Scientist: The target is a bacterial GIY-YIG domain-containing protein, with this sequence: MSCYSCCSCECFETPRNFDVSVEAETRFTWRLRDFCHSNIGWYTDRTICDEDLLDDWISKDAFGVYVLWHKDDYCAAHEMFHLRALYVGKGKIGKRLLAHWKNKDFSEEMLVYWTFLELPNRQAKYCEQLLLDTYSVPLNKAETTGELLLCTHLSQFEVD

The starting minibinder is: QKKRRLTYRQARKLEKKAFEYVEKYGPSDEAYAAFAEDYNIDKDDPLAEVIFDSAYRRYKRAQ

Co-folded model of the target and the binder:
Amino acid sequence: MSCYSCCSCECFETPRNFDVSVEAETRFTWRLRDFCHSNIGWYTDRTICDEDLLDDWISKDAFGVYVLWHKDDYCAAHEMFHLRALYVGKGKIGKRLLAHWKNKDFSEEMLVYWTFLELPNRQAKYCEQLLLDTYSVPLNKAETTGELLLCTHLSQFEVD
Amino acid sequence: QKKRRLTYRQARKLEKKAFEYVEKYGPSDEAYAAFAEDYNIDKDDPLAEVIFDSAYRRYKRAQ
Repeated sequence: MSCYSCCSCECFETPRNFDVSVEAETRFTWRLRDFCHSNIGWYTDRTICDEDLLDDWISKDAFGVYVLWHKDDYCAAHEMFHLRALYVGKGKIGKRLLAHWKNKDFSEEMLVYWTFLELPNRQAKYCEQLLLDTYSVPLNKAETTGELLLCTHLSQFEVD
Repeated sequence: QKKRRLTYRQARKLEKKAFEYVEKYGPSDEAYAAFAEDYNIDKDDPLAEVIFDSAYRRYKRAQ
């Protein structure tokens, strides 16, 4: 029995809402899964608190949509971590991630993960707005109007 | 009395306590209400809801 079949994970329901809108309204090829699984990284004191070290990980010109993730469970049977989205944003990825480190009370003991997809500005605006209209994203507060949970599952190899 | 809003660090420190309330009361609105009351947390606090959803999920998986 897979971890997904044992969980009421909103990700299984959510592709219908988000992906249907992308399919119906655009010719874009990316889907929700791309924002959950692309360019996975995490905050540490040694990697994100120094802008020069961050440039080794993420091109300074990278622009798109990113998600910050709270890791809240692990399924040993499937070797998968469950993550809940905390924040959705767009812009210069490296600069935005550094700003969140400086402005939020994160700690390396309680790892916060990030994912991103590079997108042109027009697509990033559409994607960010659709995410916030579909999901309840706790740290976006006034910007979020969605009611669904945004969750994903990542393997040990993806978060290591 | 003023209700508090949690920072991310504060919410993570309360994760173990949230799970204890779910174990005691079951995964229910009563568990959340008791937790929020005891810690003087706004029941609409988004991070409190996140950690309780995590506790509910973990409890159900352990069944």

Colleague: All structures and outcomes here are computed predictions, untested by experiment.

Scientist: Should R12H, in the binder's first helix, be considered a downgrade?

Colleague: No, a predicted upgrade, so this mutant becomes the parent. Arginine lies against the target's H70 and M110 and hydrogen-bonds to the M110 backbone, while histidine keeps only the side-chain contact with M110. The gain may be indirect: binder R9 adds a hydrogen bond to the backbone of target D105, and binder R57 a salt bridge to target D72.

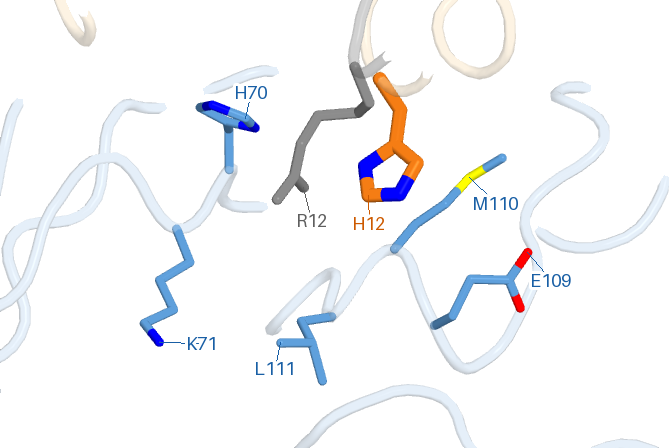
R12H near target H70 and M110, with the old side chain gray, the new one orange and target residues blue. Dashes in these pictures mark polar contacts in a single prediction; the text follows the consensus of the predictions, so the two can differ.

Scientist: Might E15D, in the same helix, be expected to bind more poorly?

Colleague: Yes, poorer binding is expected. The glutamate hydrogen-bonds to target H70. Aspartate keeps the charge but is one carbon shorter, and apparently falls short in this parent.

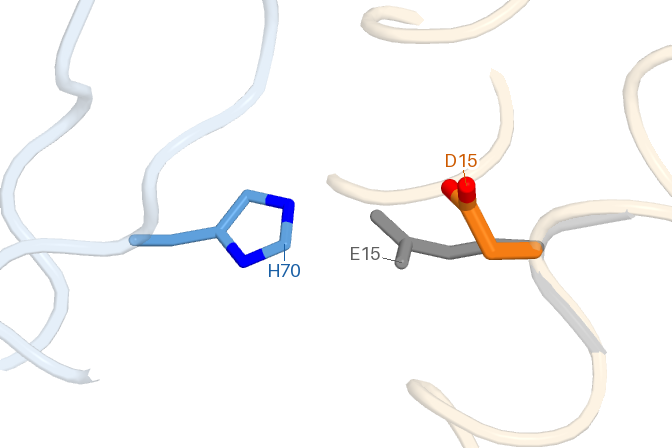
E15D beside target H70.

Scientist: True or false: Y8D+P46G+R57K would cost the binder some binding.

Colleague: True, the predicted loss is large, with no reliable bound structure. In the parent, Y8 hydrogen-bonds to target H70 and nestles among L86, F106, M110 and V112, a greasy patch ill suited to aspartate. In the binder's third helix, P46 rests against target P138, and R57 meets target D72, D73 and H82. Any of the swaps could be responsible.

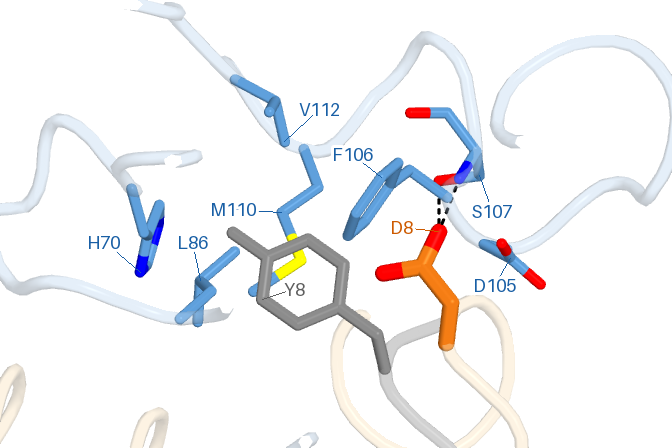
Y8D among target H70, L86, F106, M110 and V112.

Scientist: Pick the word for V50Y+R57K: stronger or weaker?

Colleague: Much weaker, by prediction, and again the binder finds no convincing placement. V50 fits against the target's H70, R84 and P138, where tyrosine may be too bulky. Lysine keeps R57's charge but lacks its flat, hydrogen-bonding guanidinium group. The two effects can't be separated.

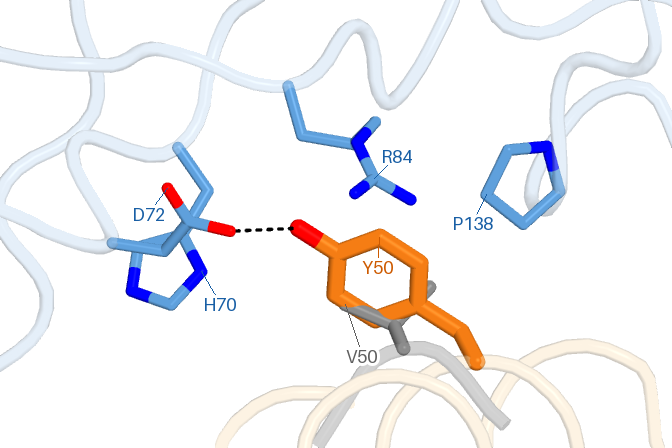
V50Y near target H70, R84 and P138.

Scientist: Is E15N+V50I+R58K expected to enhance or reduce affinity?

Colleague: It is expected to reduce it greatly. Isoleucine keeps valine's target partners, but N15 loses the hydrogen bond to target H70, and K58, in the third helix, loses arginine's contact with target D73. Those losses plausibly outweigh new contacts elsewhere, such as binder S54's hydrogen bond to H70.

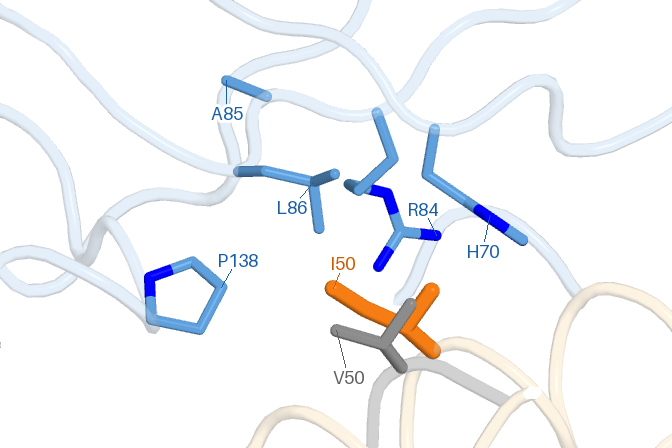
V50I near target H70, R84 and P138.

Scientist: Would E15T+D53E+R57F be a step down from the parent?

Colleague: Yes, a steep predicted drop, leaving no trustworthy complex. The swaps disturb E15's hydrogen bond to target H70, D53's salt bridge to target R84 and R57's to target D72. Glutamate at 53 could still pair in principle, whereas phenylalanine at 57 cannot, but no single swap can be blamed.

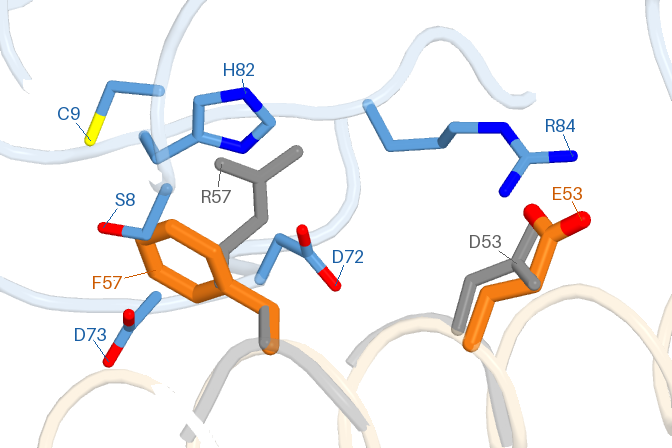
R57F and D53E laid onto the parent's pose, near target D72, D73, H82 and R84.

Scientist: Should we expect poorer binding from Y8F+E15L+R57K?

Colleague: Yes, far poorer, and the modelled docking becomes uncertain. Phenylalanine keeps the ring at position 8, but neither it nor leucine at 15 can supply the parent's side-chain hydrogen bonds to target H70. R57K again clouds the attribution.

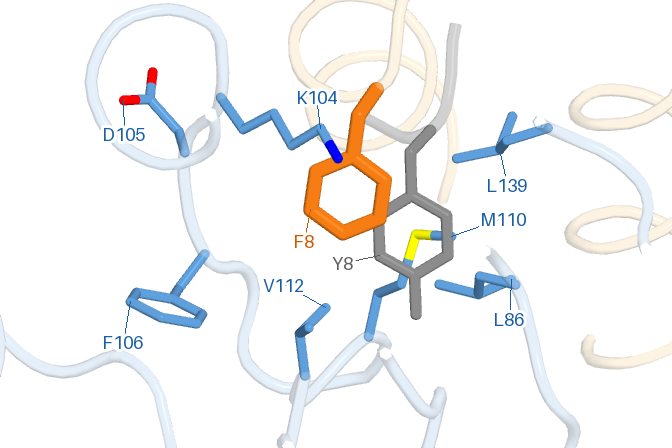
Y8F near target L86, F106, M110 and V112.

Scientist: True or false: T7S+Y25H gives up some binding.

Colleague: True, binding is predicted to fall. Neither binder position, 7 in a loop or 25 in the first helix, has a lasting target contact before or after. Binder S54 loses its hydrogen bond to target D72, but the contacts don't explain why.

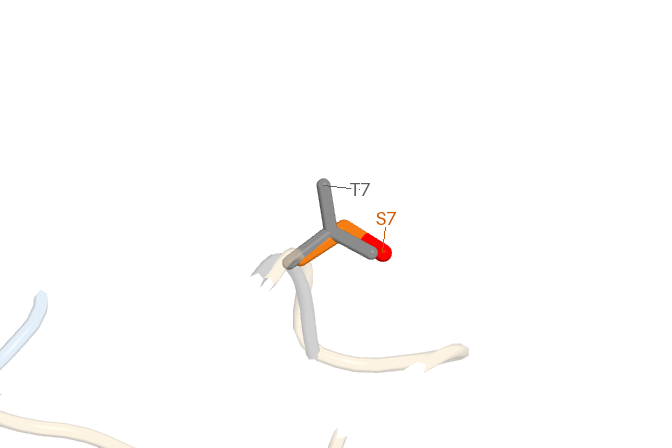
T7S, with no target residue close enough to be drawn.

Scientist: Stronger or weaker for E15R?

Colleague: Far weaker in the prediction, with no dependable binding arrangement. Glutamate's hydrogen bond to target H70 is given up for a longer, positive side chain. With binder R9 and K13 on the same helix, extra positive charge may be unwelcome.

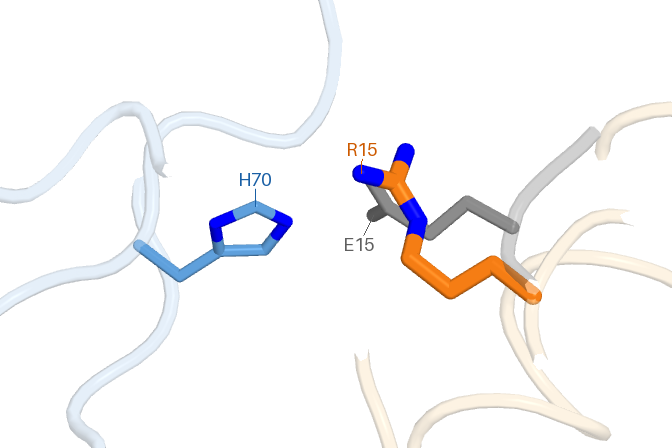
E15R beside target H70.

Scientist: Is F19Y+V50L likely to be affinity-enhancing or affinity-reducing?

Colleague: Enhancing, as modelled, and this becomes the parent, keeping H12. Position 19, in the first helix, stays off the target with either ring. L50 keeps the contacts with target H70 and R84 but leaves P138. Leucine suits helices better than valine and may fit this surface better, though Y19 could also contribute.

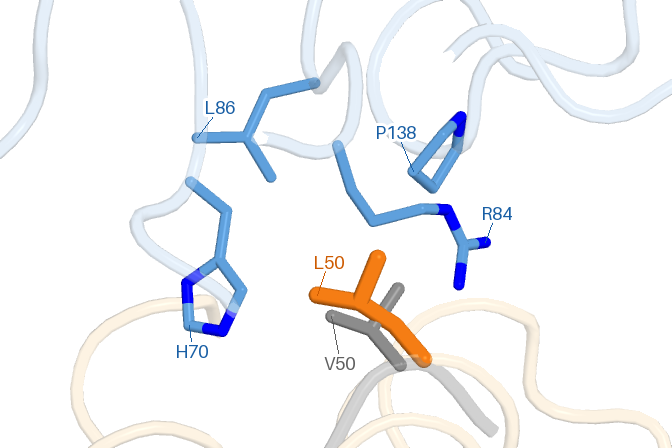
V50L near target H70, R84 and P138.

Scientist: Does R57Y+R58L count as a downgrade?

Colleague: Yes, a major predicted one, with no well-defined complex. In the parent, R57 forms a salt bridge with target D72 and a hydrogen bond with H82, and both arginines touch target D73. Removing both positive charges probably leaves this acidic stretch of strand poorly matched.

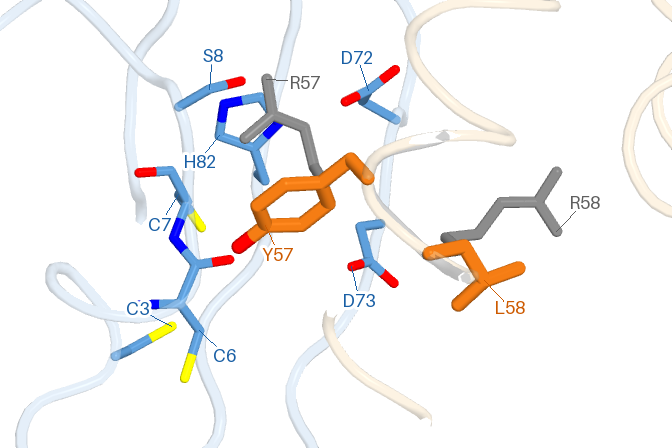
R57Y and R58L laid onto the parent's pose, near target D72, D73 and H82.

Scientist: Might S54P bind the target more poorly?

Colleague: No, binding should be similar by prediction, so the parent stays. Proline loses serine's hydrogen bond to the backbone of target D72 but still touches that residue. Binder R57 gains a salt bridge to target D73, perhaps offsetting this and the contacts lost by R57 and R58. Proline usually strains a helix, so the tolerance is surprising.

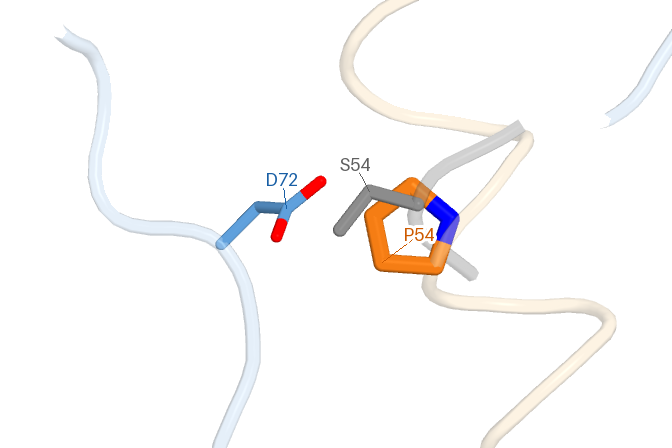
S54P beside target D72.

Scientist: True or false: H12S+K24E+L50V would cost binding.

Colleague: True, the computed loss is severe, and no credible bound pose emerges. Serine may be too small to cover target M110 as H12 does. Binder K24, in the first helix, has no regular target partner. Valine at 50 served earlier parents, so that reversal alone seems an unlikely explanation.

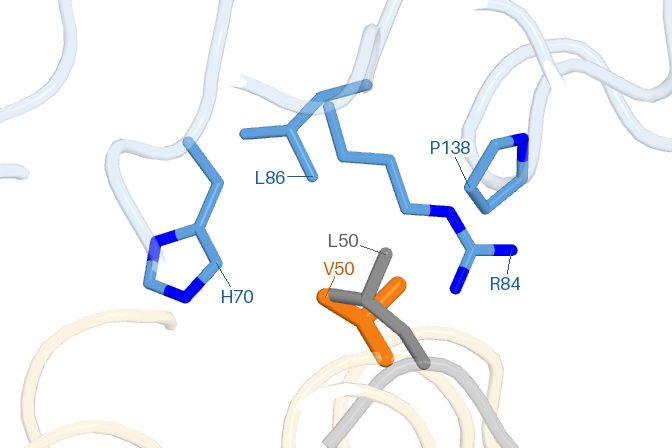
L50V near target H70, R84 and P138.

Scientist: Which word fits R9Y+R57S, stronger or weaker?

Colleague: Much weaker, the prediction says. Tyrosine keeps R9's contact with target M110 but loses the salt bridge and backbone hydrogen bond to D105. Serine trades R57's hold on target D72, D73 and H82 for a hydrogen bond to R84. A new salt bridge from binder K13 to target E109 apparently cannot compensate.

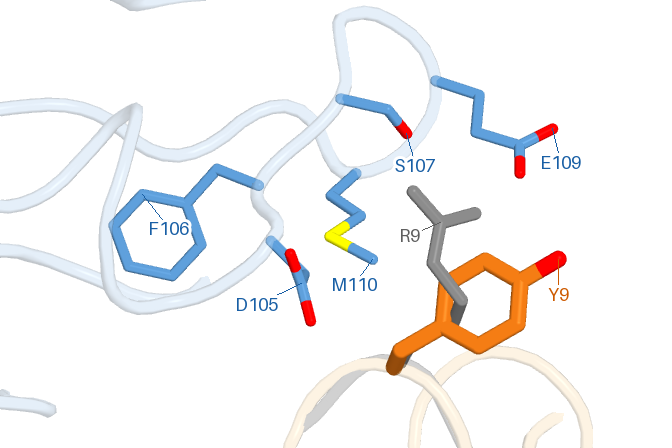
R9Y near target D105, F106 and M110.

Scientist: Is R57P expected to raise or lower affinity?

Colleague: It is expected to lower it sharply. Proline still touches target D73 but loses the links to D72 and H82, and may distort the helix. Binder R9 also moves from target D105 to the K104 backbone. This lone swap supports the idea that R57 matters in the earlier combinations, although proline is a harsh test.

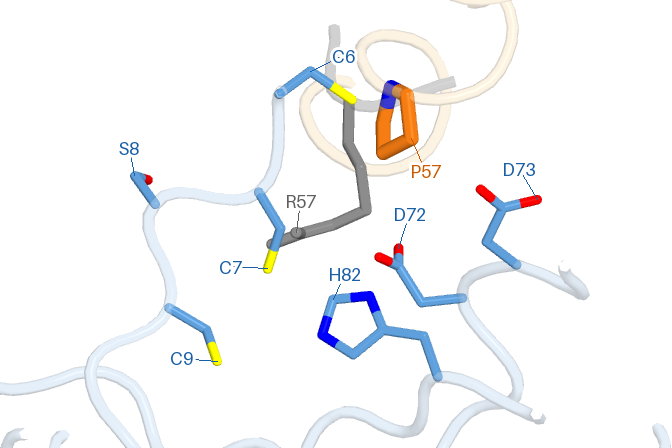
R57P near target D72, D73 and H82.

Scientist: Should R61I, near the end of the third helix, be seen as a downgrade?

Colleague: Yes, a predicted downgrade. Isoleucine stays against target D73 but cannot make arginine's salt bridge to it, or the hydrogen bond to the backbone of target Y74. Binder R9 again shifts from target D105 to K104. Nonpolar contact alone seems insufficient here.

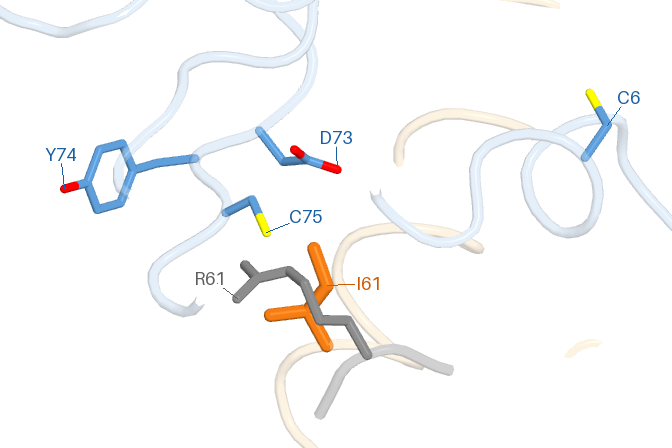
R61I near target D73, Y74 and C75.

Scientist: Might R58N be expected to bind less well?

Colleague: Yes, weaker binding is expected. Arginine lies along target D73, while the shorter, neutral asparagine only grazes D72 and D73. Binder E15 and S54 lose their hydrogen bonds and L50 leaves target R84, suggesting a wider loosening.

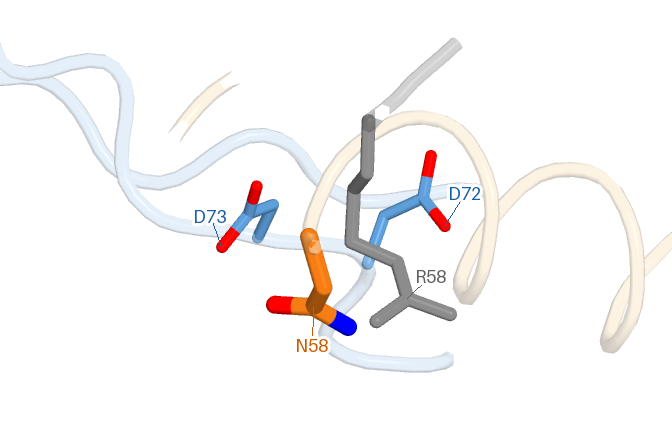
R58N beside target D72 and D73.

Scientist: True or false: H12R+E15D+K43P would sacrifice some binding.

Colleague: False, it gains predicted binding and becomes the parent. The restored R12 again touches target H70 and M110 and hydrogen-bonds to the M110 backbone. D15 loses its bond to H70, as before, but binder S54 gains one. Binder R9 leaves target D105 for the backbones of K104 and F106. P43 makes no target contact, though it may stiffen its loop.

No swap can take sole credit. Earlier, histidine beats arginine at 12 and E15D alone does worse, so their effects seem to depend on the surrounding sequence.

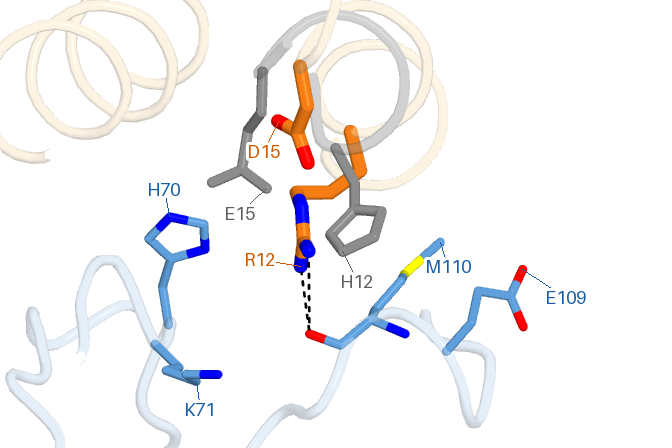
H12R and E15D near target H70, E109 and M110.

Scientist: Which design is best overall?

Colleague: That last mutant, which has a confidently modelled interface and is predicted to bind far better than the start. With position 12 back to arginine, it carries E15D+F19Y+K43P+V50L: QKKRRLTYRQARKLDKKAYEYVEKYGPSDEAYAAFAEDYNIDPDDPLAELIFDSAYRRYKRAQ

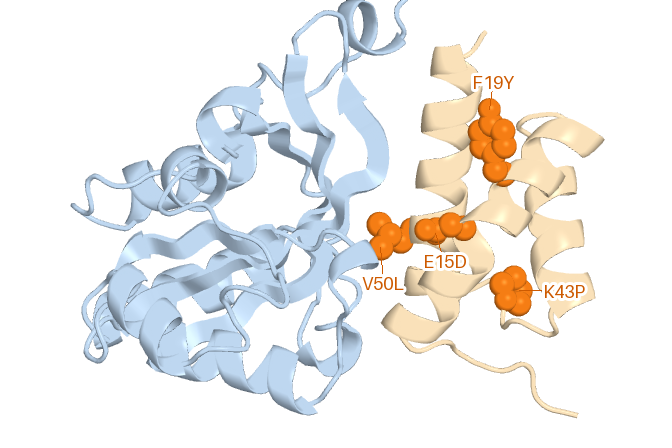
The final complex, with the target pale blue, the binder pale orange and side chains that differ from the start as orange spheres.

Scientist: So what does this target want from a binder?

Colleague: The predictions favor two helices that meet around target H70. On the binder's first helix, they favor tyrosine at 8, with its ring in the target's L86, F106, M110 and V112 patch and its hydroxyl available to H70, though it is never swapped alone. Arginine at 9 reaches the target's 104–106 loop, and arginine or histidine at 12 covers M110. Position 15 does best with an acid, whose preferred length depends on context.

On the third helix, binder P46 and L47 cover target P138 and L139, a medium aliphatic residue such as leucine at 50 meets H70 and R84, and D53 pairs with R84. Position 54 accepts serine or proline. Arginines at 57, 58 and 61 suit the target's acidic D72 and D73, and every mutant replacing one fares worse.

The predictions argue against neutralizing those arginines or putting arginine at 15. Less certainly, since the swaps come in combinations, they also disfavor lysine at 57 or 58, an acid at 8 and a bulky ring at 50.